# Fitting a minibinder to the sheet of LexA

The surface this binder covers on LexA, the bacterial repressor of the SOS response, is built mostly from beta strands. It offers an exposed strand edge, a patch of hydrophobic side chains and a rim of polar loops.

The target sequence: MIDEGRRIPNPPRYANPPHSAGKIPGNGSDMALKCTTDDKLEALRRFYRINRRLPTYSEICRIFGYNSKNAAFRLASKLVEEGYIEKDDSGRLIPIKGRFGLPLVGYVQAGFPTPAEEELIDTLSLDEYLIDNPDASFLLKVSGDSMIEAGIFDGDLVIIDRSMRAKSGDIVLACVDNEWTLKYLRSASGSYELVPANPKYPVIKPQGELTVGGIVKAVIRRYQ

The starting minibinder: KIEAEFEPYDGNRLVATIKMKDSSDGDKLEAIIIFPPKDEEKFERLKEAAEEGDPNKVLSIVLE

This is the structural model for those sequences.
């Protein structure tokens, strides 16, 4: 029987947004500020993901259907008070570091970002970097060594994206005979095979139905 | 038989953790799905499928 006990992956620290986790939207006269703050923060994060800046007050009005900038100002003030955003010297809204992404630093000069390129990417949200389609993606915790030569080790998390059709050479989540595995997908003569990245294991040639549950887009490994 | 856990993740999001059937070459895979508030209906469908004990329905919903 399924164990009803807690079976978490300990959420990665960055997968557990610190402020939203403990917040129950309350009711108030500024219902948008209390009941929907997390919904509005998600909309601002989406805007930030696309535009790489926070919206102006006018843009906030368009996004949320406000008829006056006072409503946009009240939302921004609440988010400043709660530590999600701040205002720069000109009054523009900017994200507080660590609430919308990490600084992109620590490259060596071997052709990696120069100061001019840092102007293009001064913060990096790992979700935005690693996930192309969040609505079609999920995490998979891996145990086993069948893909060790592809750099997927026991204990890793991988990001699976279901929105794309898999092609030969992709690493896929596949089901054969009701058993799920990670393998390279290989196209051969109009059929598909599943190829481990470990010489200890044989190539799987499905005799029946092969289901591809998605493509591995990233590997996440924590050492601590 | 389905091993699944369903719980609040961070106050606004919901998480499902589902053990997939082990492969014969020793892979053990565990899907971790975080549902934003807009996907609460999918989360409830997944929870209902797990309570019914229907592993094919659970996996189908996971892989949608």
């Amino acid at each position: 029987m399924i164990d009803e006990g807690r079976r978490i992956p300990n959420p990665p620290r960055y997968a557990n947004p610190p402020h939203s986790a403990g917040k129950i939207p309350g009711n108030g006269s500024d219902m948008a500020l209390k009941c929907t703050t997390d919904d509005k923060l998600e909309a601002l994060r989406r805007f930030y993901r696309i535009n790489r800046r926070l919206p102006t007050y006018s843009e906030i009005c368009r996004i949320f259907g406000y008829n006056s900038k006072n409503a946009a100002f009240r939302l921004a003030s609440k988010l400043v008070e709660e530590g999600y955003i701040e205002k720069d010297d000109s009054g523009r809204l900017i994200p507080i570091k660590g609430r919308f992404g990490l600084p992109l630093v620590g490259y060596v000069q071997a052709g990696f970002p120069t100061p001019a390129e840092e102007e293009l990417i001064d913060t990096l949200s790992l979700d935005e970097y690693l996930i192309d389609n969040p609505d079609a993606s999920f995490l998979l915790k891996v145990s086993g060594d069948s893909m060790i030569e592809a750099g997927i080790f026991d204990g890793d998390l991988v990001i699976i994206d279901r929105s794309m059709r898999a092609k030969s050479g992709d690493i896929v989540l596949a089901c054969v005979d009701n058993e799920w595995t990670l393998k390279y997908l290989r196209s051969a003569s109009g059929s598909y095979e599943l190829v481990p990245a470990n010489p200890k294991y044989p190539v799987i040639k499905p005799q029946g139905e092969l289901t591809v549950g998605g493509i591995v887009k990233a590997v996440i490994r924590r050492y601590q | 038989k389905i091993e699944a856990e369903f719980e609040p993740y961070d106050g606004n999001r919901l998480v499902a953790t589902i053990k997939m059937k082990d492969s014969s070459d020793g892979d053990k895979l565990e899907a971790i799905i975080i549902f934003p508030p807009k996907d609460e209906e999918k989360f409830e469908r997944l929870k209902e499928a797990a309570e019914e004990g229907d592993p094919n329905k659970v996996l189908s919903i996971v892989l949608e």

The binder has 64 residues, so every residue number above that belongs to LexA. Its third strand pairs with the target's L139, K141 and S143, its second helix lies against W180, and a loop reaches toward E179 and K183.

All structures and binding effects here come from computation, not from measurement. Each mutant is compared with the reference, meaning the best design so far.

## 1. What does S24->Y do?

S24->Y leaves predicted binding about the same. This loop serine hydrogen-bonds to the target's E179, whereas tyrosine bonds to D177 and rests against I204. The binder shifts, and its D22 takes over from D27 in holding T181 and K183, so gains and losses may cancel.

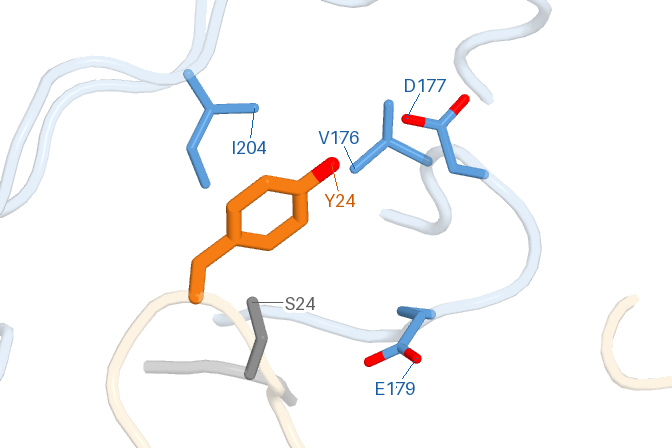
S24->Y, with the old side chain in gray, the new one in orange and target residues V176, D177, E179 and I204 in blue. Each close-up shows one of several predicted models, with close polar atoms joined by dashes; the text goes by what most predictions agree on, which may be fewer bonds.

## 2. How does E7->K/L29->A fare?

E7->K/L29->A is predicted to bind worse, and the mutant cannot be placed reliably. E7, in the first strand, has no lasting target contact, but L29, in the third, nestles among LexA's L140, V142, W180 and L182. Alanine probably leaves a cavity there, though the two swaps are not separated.

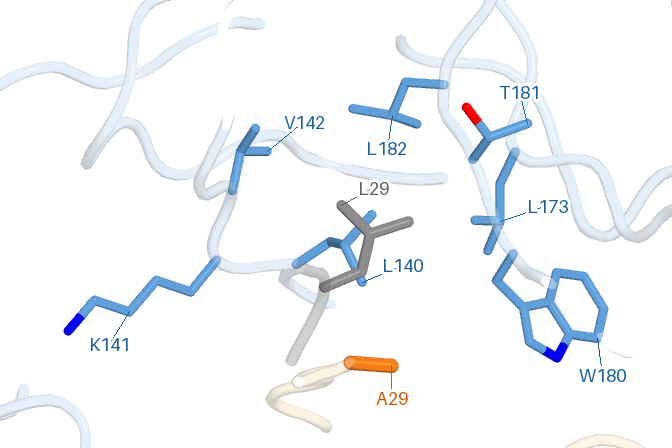
L29->A among target residues L140, V142, W180 and L182.

## 3. What about S24->Y/N56->H?

The predicted effect of S24->Y/N56->H is neutral. Tyrosine again trades E179 for D177 and I204 as the binder shifts. In the second helix, N56 has no steady partner, while histidine touches the target's C175 and E209 and hydrogen-bonds to T211. These added contacts bring no evident benefit.

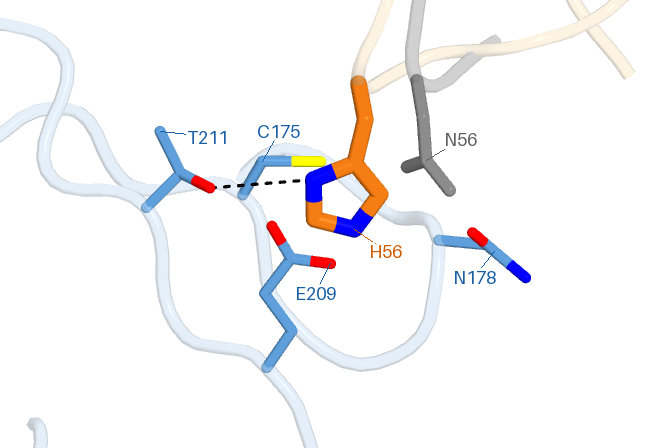
N56->H beside target residues C175, N178, E209 and T211.

## 4. What happens with S23->R/D25->Q?

S23->R/D25->Q has a negative predicted effect, and no dependable complex emerges. In the reference loop, S23 only grazes LexA, while D25 forms a salt bridge with K183 and leans on Y201. Removing an acid and adding a bulky base may suit that lysine's neighborhood poorly.

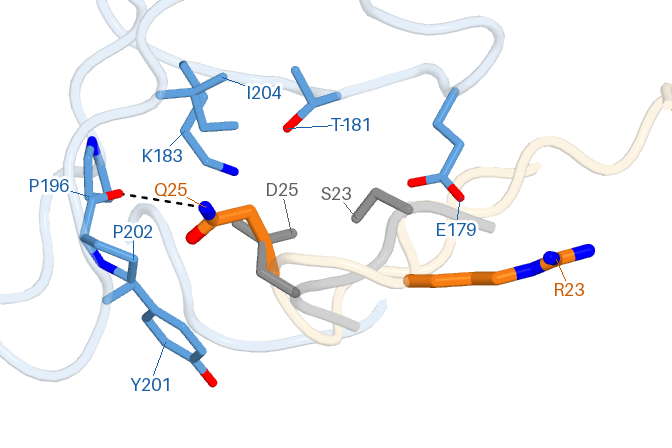
S23->R/D25->Q near target residues E179, T181, K183 and Y201.

## 5. Does G11->E matter?

G11->E is predicted to bind better and becomes the reference. Neither residue at this loop position keeps contact with LexA. The binder shifts so that D22 engages T181 and forms a salt bridge with K183, while S24 releases E179 and D27 loses its bond to T181. The benefit looks indirect, perhaps because replacing glycine restricts the loop.

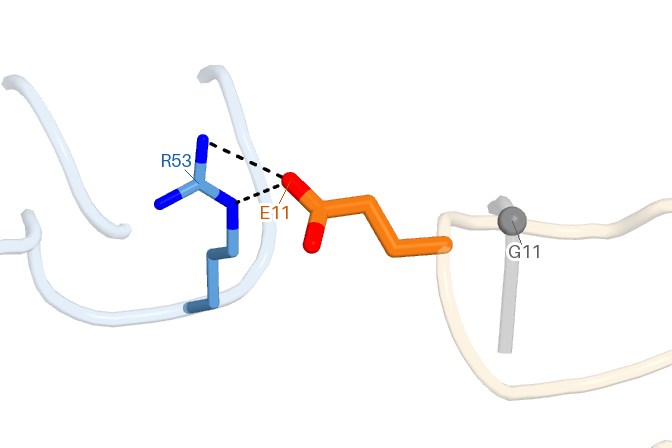
G11->E, shown with target residue R53.

## 6. What does V62->M change?

With V62->M, the design is predicted to bind worse. Both side chains touch the target's F138 from the second helix, but the backbone hydrogen bond to R162 passes to the binder's L63. The N56 bond to E209 and the L59 contact with A174 disappear, suggesting that the longer methionine disturbs the helix's fit.

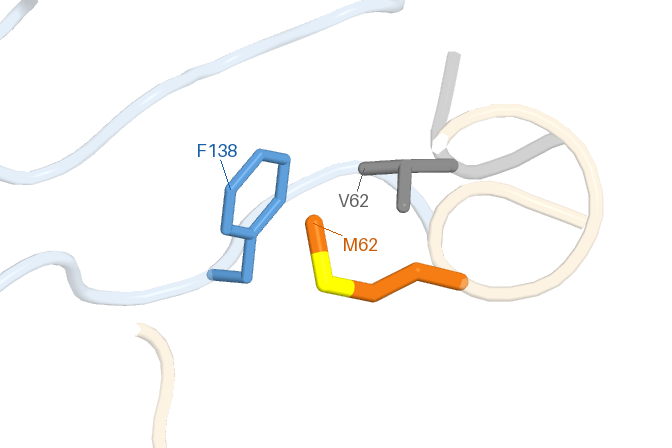
V62->M next to target residue F138.

## 7. How does S23->H/I33->V compare?

The predicted effect of S23->H/I33->V is negative. In the loop, histidine lies against E179, W180 and T181 but gives up serine's hydrogen bond to E179. In the third strand, valine falls short of F138, which isoleucine reaches. The binder also moves, pulling D22 from T181 and K183. Either swap could be responsible.

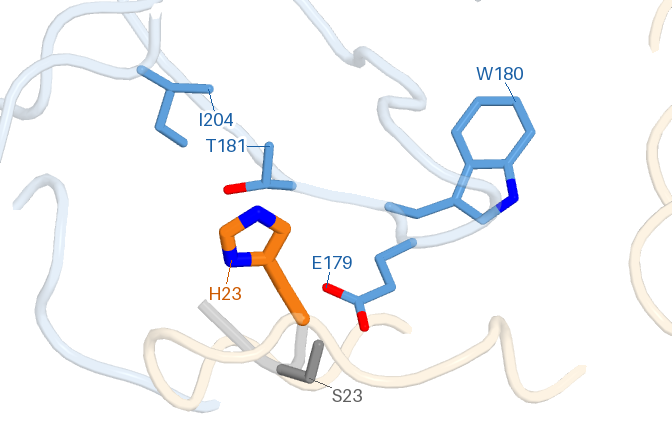
S23->H with target residues E179, W180, T181 and I204.

## 8. What comes of E30->Y?

E30->Y is predicted to bind far worse, with no trustworthy placement on LexA. E30 sits in the third strand and pairs with the target's K141 through its backbone. Tyrosine could in principle do the same, so the contacts do not explain the size of the loss.

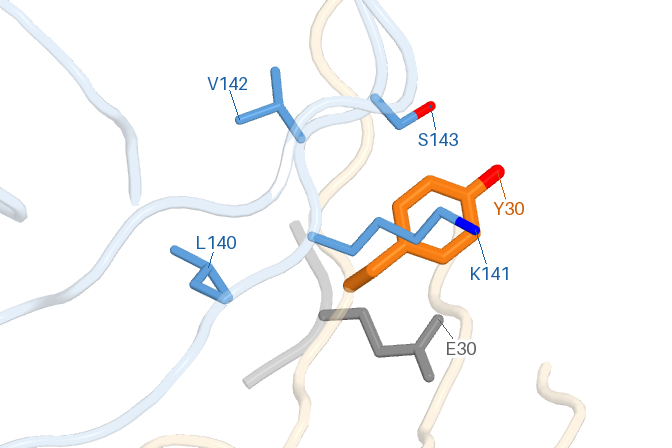
E30->Y alongside target residues L140, K141, V142 and S143.

## 9. What is the effect of L29->R?

L29->R has a strongly negative predicted effect, leaving the binding geometry unresolved. Leucine fills a largely hydrophobic pocket formed by LexA's L140, V142, W180, T181 and L182. Arginine would bring a long, charged side chain into that space, probably at a high cost in lost hydration.

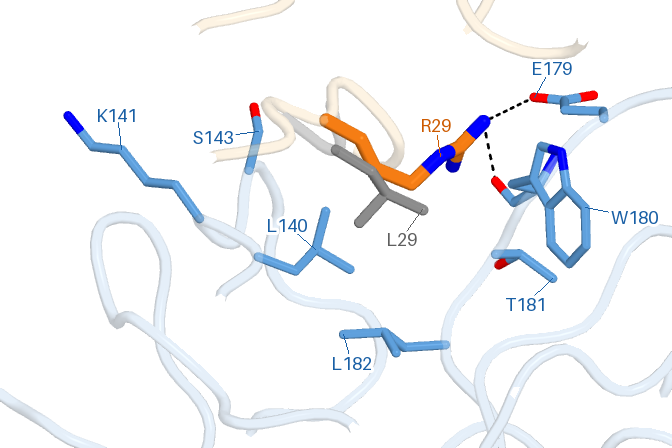
L29->R with target residues L140, W180, T181 and L182.

## 10. Where does I33->V/V58->A lead?

The I33->V/V58->A mutant is predicted to bind far worse and finds no convincing position. I33 contacts the target's F138, while V58, in the second helix, just brushes W180. Trimming both may weaken the interface or the binder's own core.

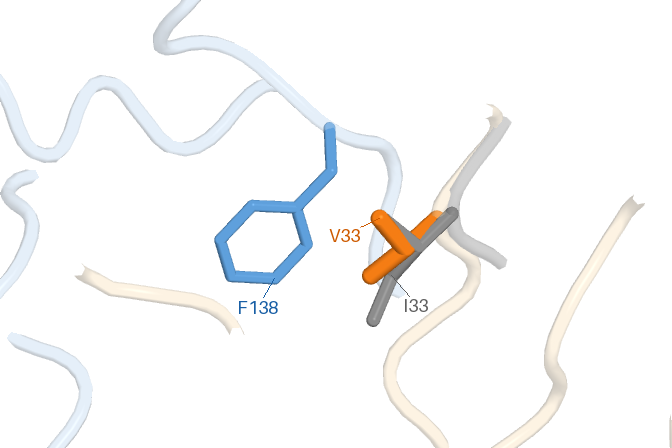
I33->V beside target residue F138.

## 11. How does N12->W/L63->T turn out?

For N12->W/L63->T, the predicted effect is large and negative, and the complex is uncertain. N12 is a loop residue with no steady target partner, and L63, in the second helix, rests on LexA's G213. Threonine is a poor helix former and tryptophan adds much bulk, but the contacts cannot single out a cause.

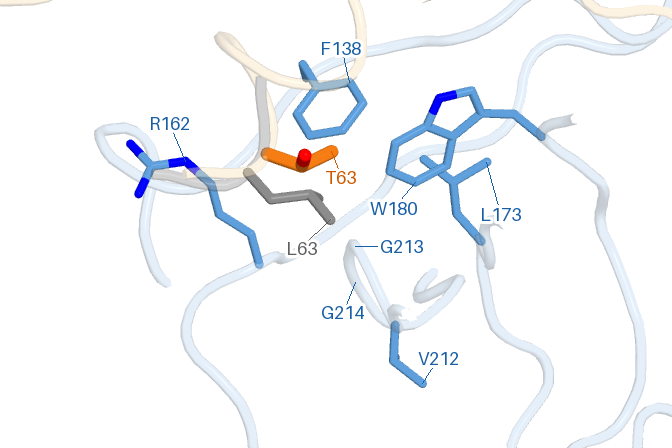
L63->T near target residues F138, R162, W180 and G213.

## 12. Does E11->K make a difference?

E11->K is predicted to bind about equally well, so glutamate stays. Neither side chain holds on to LexA, although some contacts rearrange elsewhere. Since opposite charges fare alike, the earlier gain at this position more likely reflects losing glycine than adding an acid.

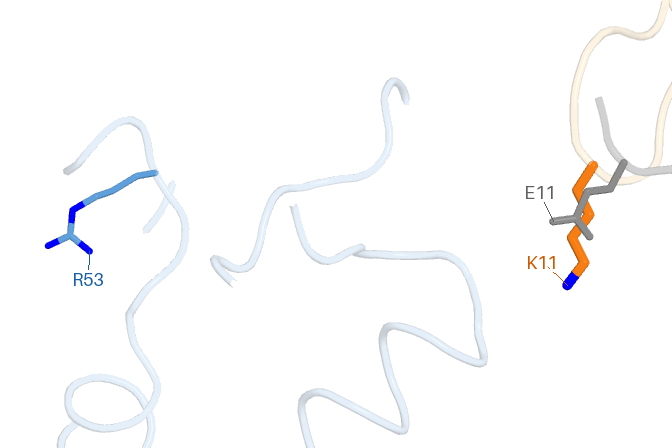
E11->K, shown with target residue R53.

## 13. What follows from N12->Y/N56->H?

N12->Y/N56->H is predicted to bind far worse, and its placement is unreliable. In this reference, N56 touches C175 and hydrogen-bonds to E209 and T211, so there is now something to lose. Yet histidine is tolerated in mutant 3 and N12 has no lasting target contact, leaving the cause unclear.

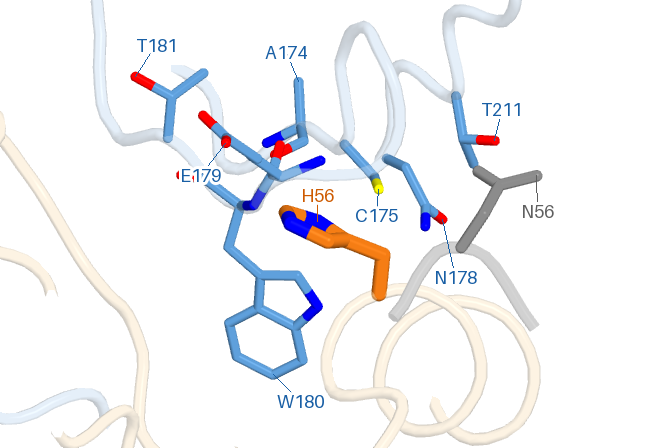
N56->H among target residues C175, N178, W180 and T211.

## 14. What does D25->S/K28->I do?

D25->S/K28->I has a positive predicted effect, and both swaps enter the reference. The loop serine keeps the contact with Y201 but gives up aspartate's salt bridge to K183 and hydrogen bond to S146. In the third strand, isoleucine preserves the backbone pairing with S143. Its beta-branched shape may steady that strand, though neither swap is tested alone.

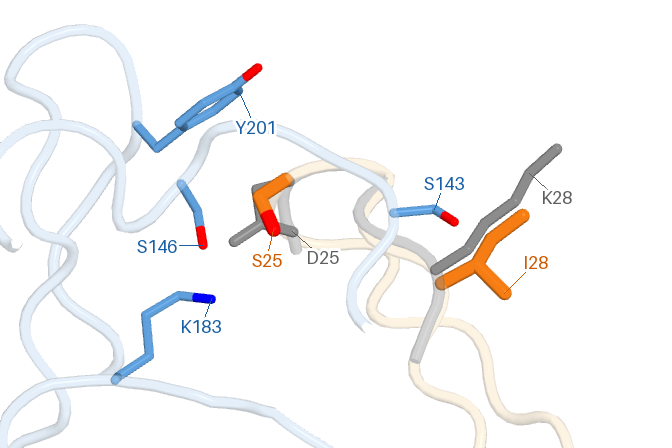
D25->S/K28->I with target residues S143, S146, K183 and Y201.

## 15. How does N56->H fare alone?

By itself, N56->H leaves predicted binding essentially unchanged and is not kept. Like asparagine, histidine touches C175 and E209 and hydrogen-bonds to T211. It also reaches L210 and bonds to the backbone of N178 and E209, but this wider footprint seems merely an even trade.

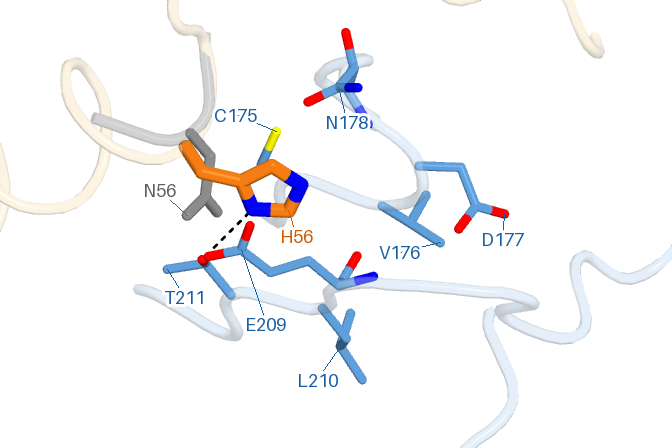
N56->H facing target residues C175, N178, E209, L210 and T211.

## 16. What about N12->Y/N56->H/L63->Q?

N12->Y/N56->H/L63->Q is predicted to bind better, and all three swaps carry forward. Y12 has no steady target contact, and H56 adds V176 to its partners from the previous mutant. Q63 keeps leucine's contact with G213 but not the one with R162, while the binder's L59 now reaches G213 too.

Because N56->H alone is neutral, the gain presumably needs at least one of the other swaps. The contrast with mutant 13 suggests that the effect of Y12 and H56 depends on the surrounding sequence.

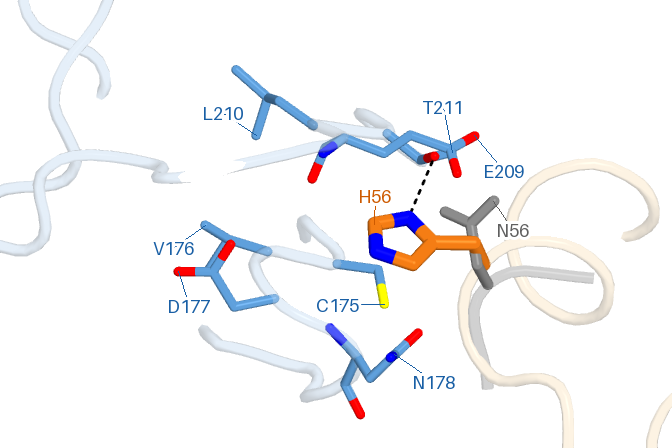
N56->H with target residues C175, V176, N178, E209, L210 and T211.

## 17. What happens with S24->Y/I33->V/K38->E?

The predicted effect of S24->Y/I33->V/K38->E is strongly negative. Tyrosine keeps serine's contact with I204 and adds a hydrogen bond to D177, while loop position 38 has no steady partner before or after. Valine again loses F138. As the binder shifts, its I18 leaves W180 and its A31 leaves both F138 and W180. Lost hydrophobic packing is a plausible cause, but no single swap is isolated.

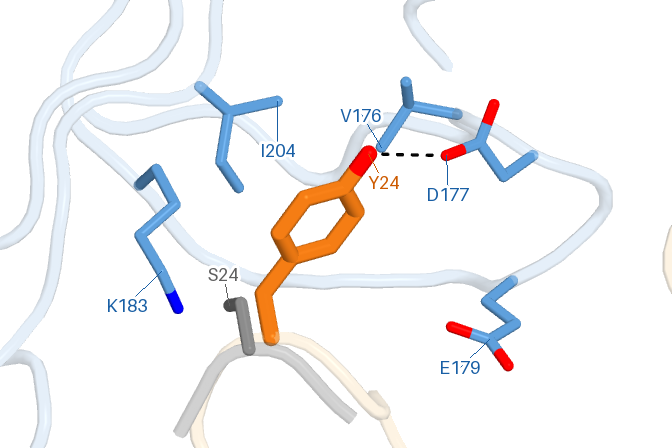
S24->Y near target residues D177, E179, K183 and I204.

## What does LexA want from a binder?

The best design is mutant 16, which carries G11->E/N12->Y/D25->S/K28->I/N56->H/L63->Q. It is predicted to bind far better than the starting design, and its interface is modelled with confidence.

Its sequence: KIEAEFEPYDEYRLVATIKMKDSSSGDILEAIIIFPPKDEEKFERLKEAAEEGDPHKVLSIVQE

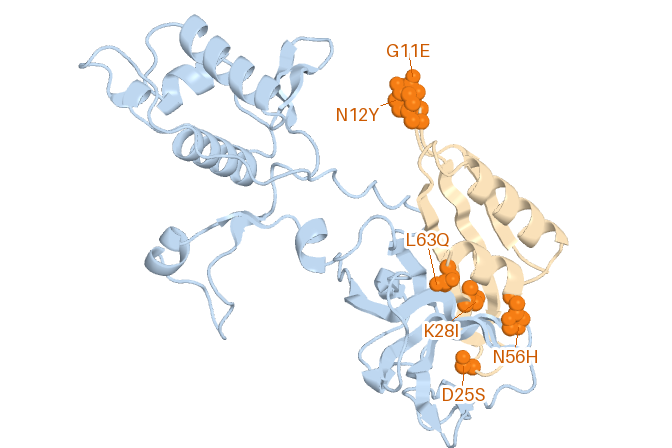
The whole final complex, with LexA in pale blue, the binder in pale orange and side chains that differ from the start as orange spheres.

The predictions favor a paired strand beside a well-filled hydrophobic patch. Binder positions 28, 30 and 32 make backbone hydrogen bonds to the target's S143, K141 and L139. Between them, leucine at 29 fills the pocket and A31 meets F138 and W180. The binder's I33 and V62 also cover F138, while I18, M20, V58 and L59 surround W180 with nonpolar side chains.

At the rim, the favored design uses small polar residues: D22 engages the target's T181 and K183, S23 bonds to E179, and D27 bonds to S146. A salt bridge from position 25 appears dispensable. Either asparagine or histidine at 56 can bond to T211, and at position 11 either tested charge appears preferable to glycine.

The predictions argue against arginine at 29, tyrosine at 30 and methionine at 62. Shortening L29 or I33 also looks risky: every mutant that does so is predicted to bind worse, although each carries other swaps. Finally, extra contacts do not guarantee better predicted binding, and swaps are best judged in the sequence that will carry them.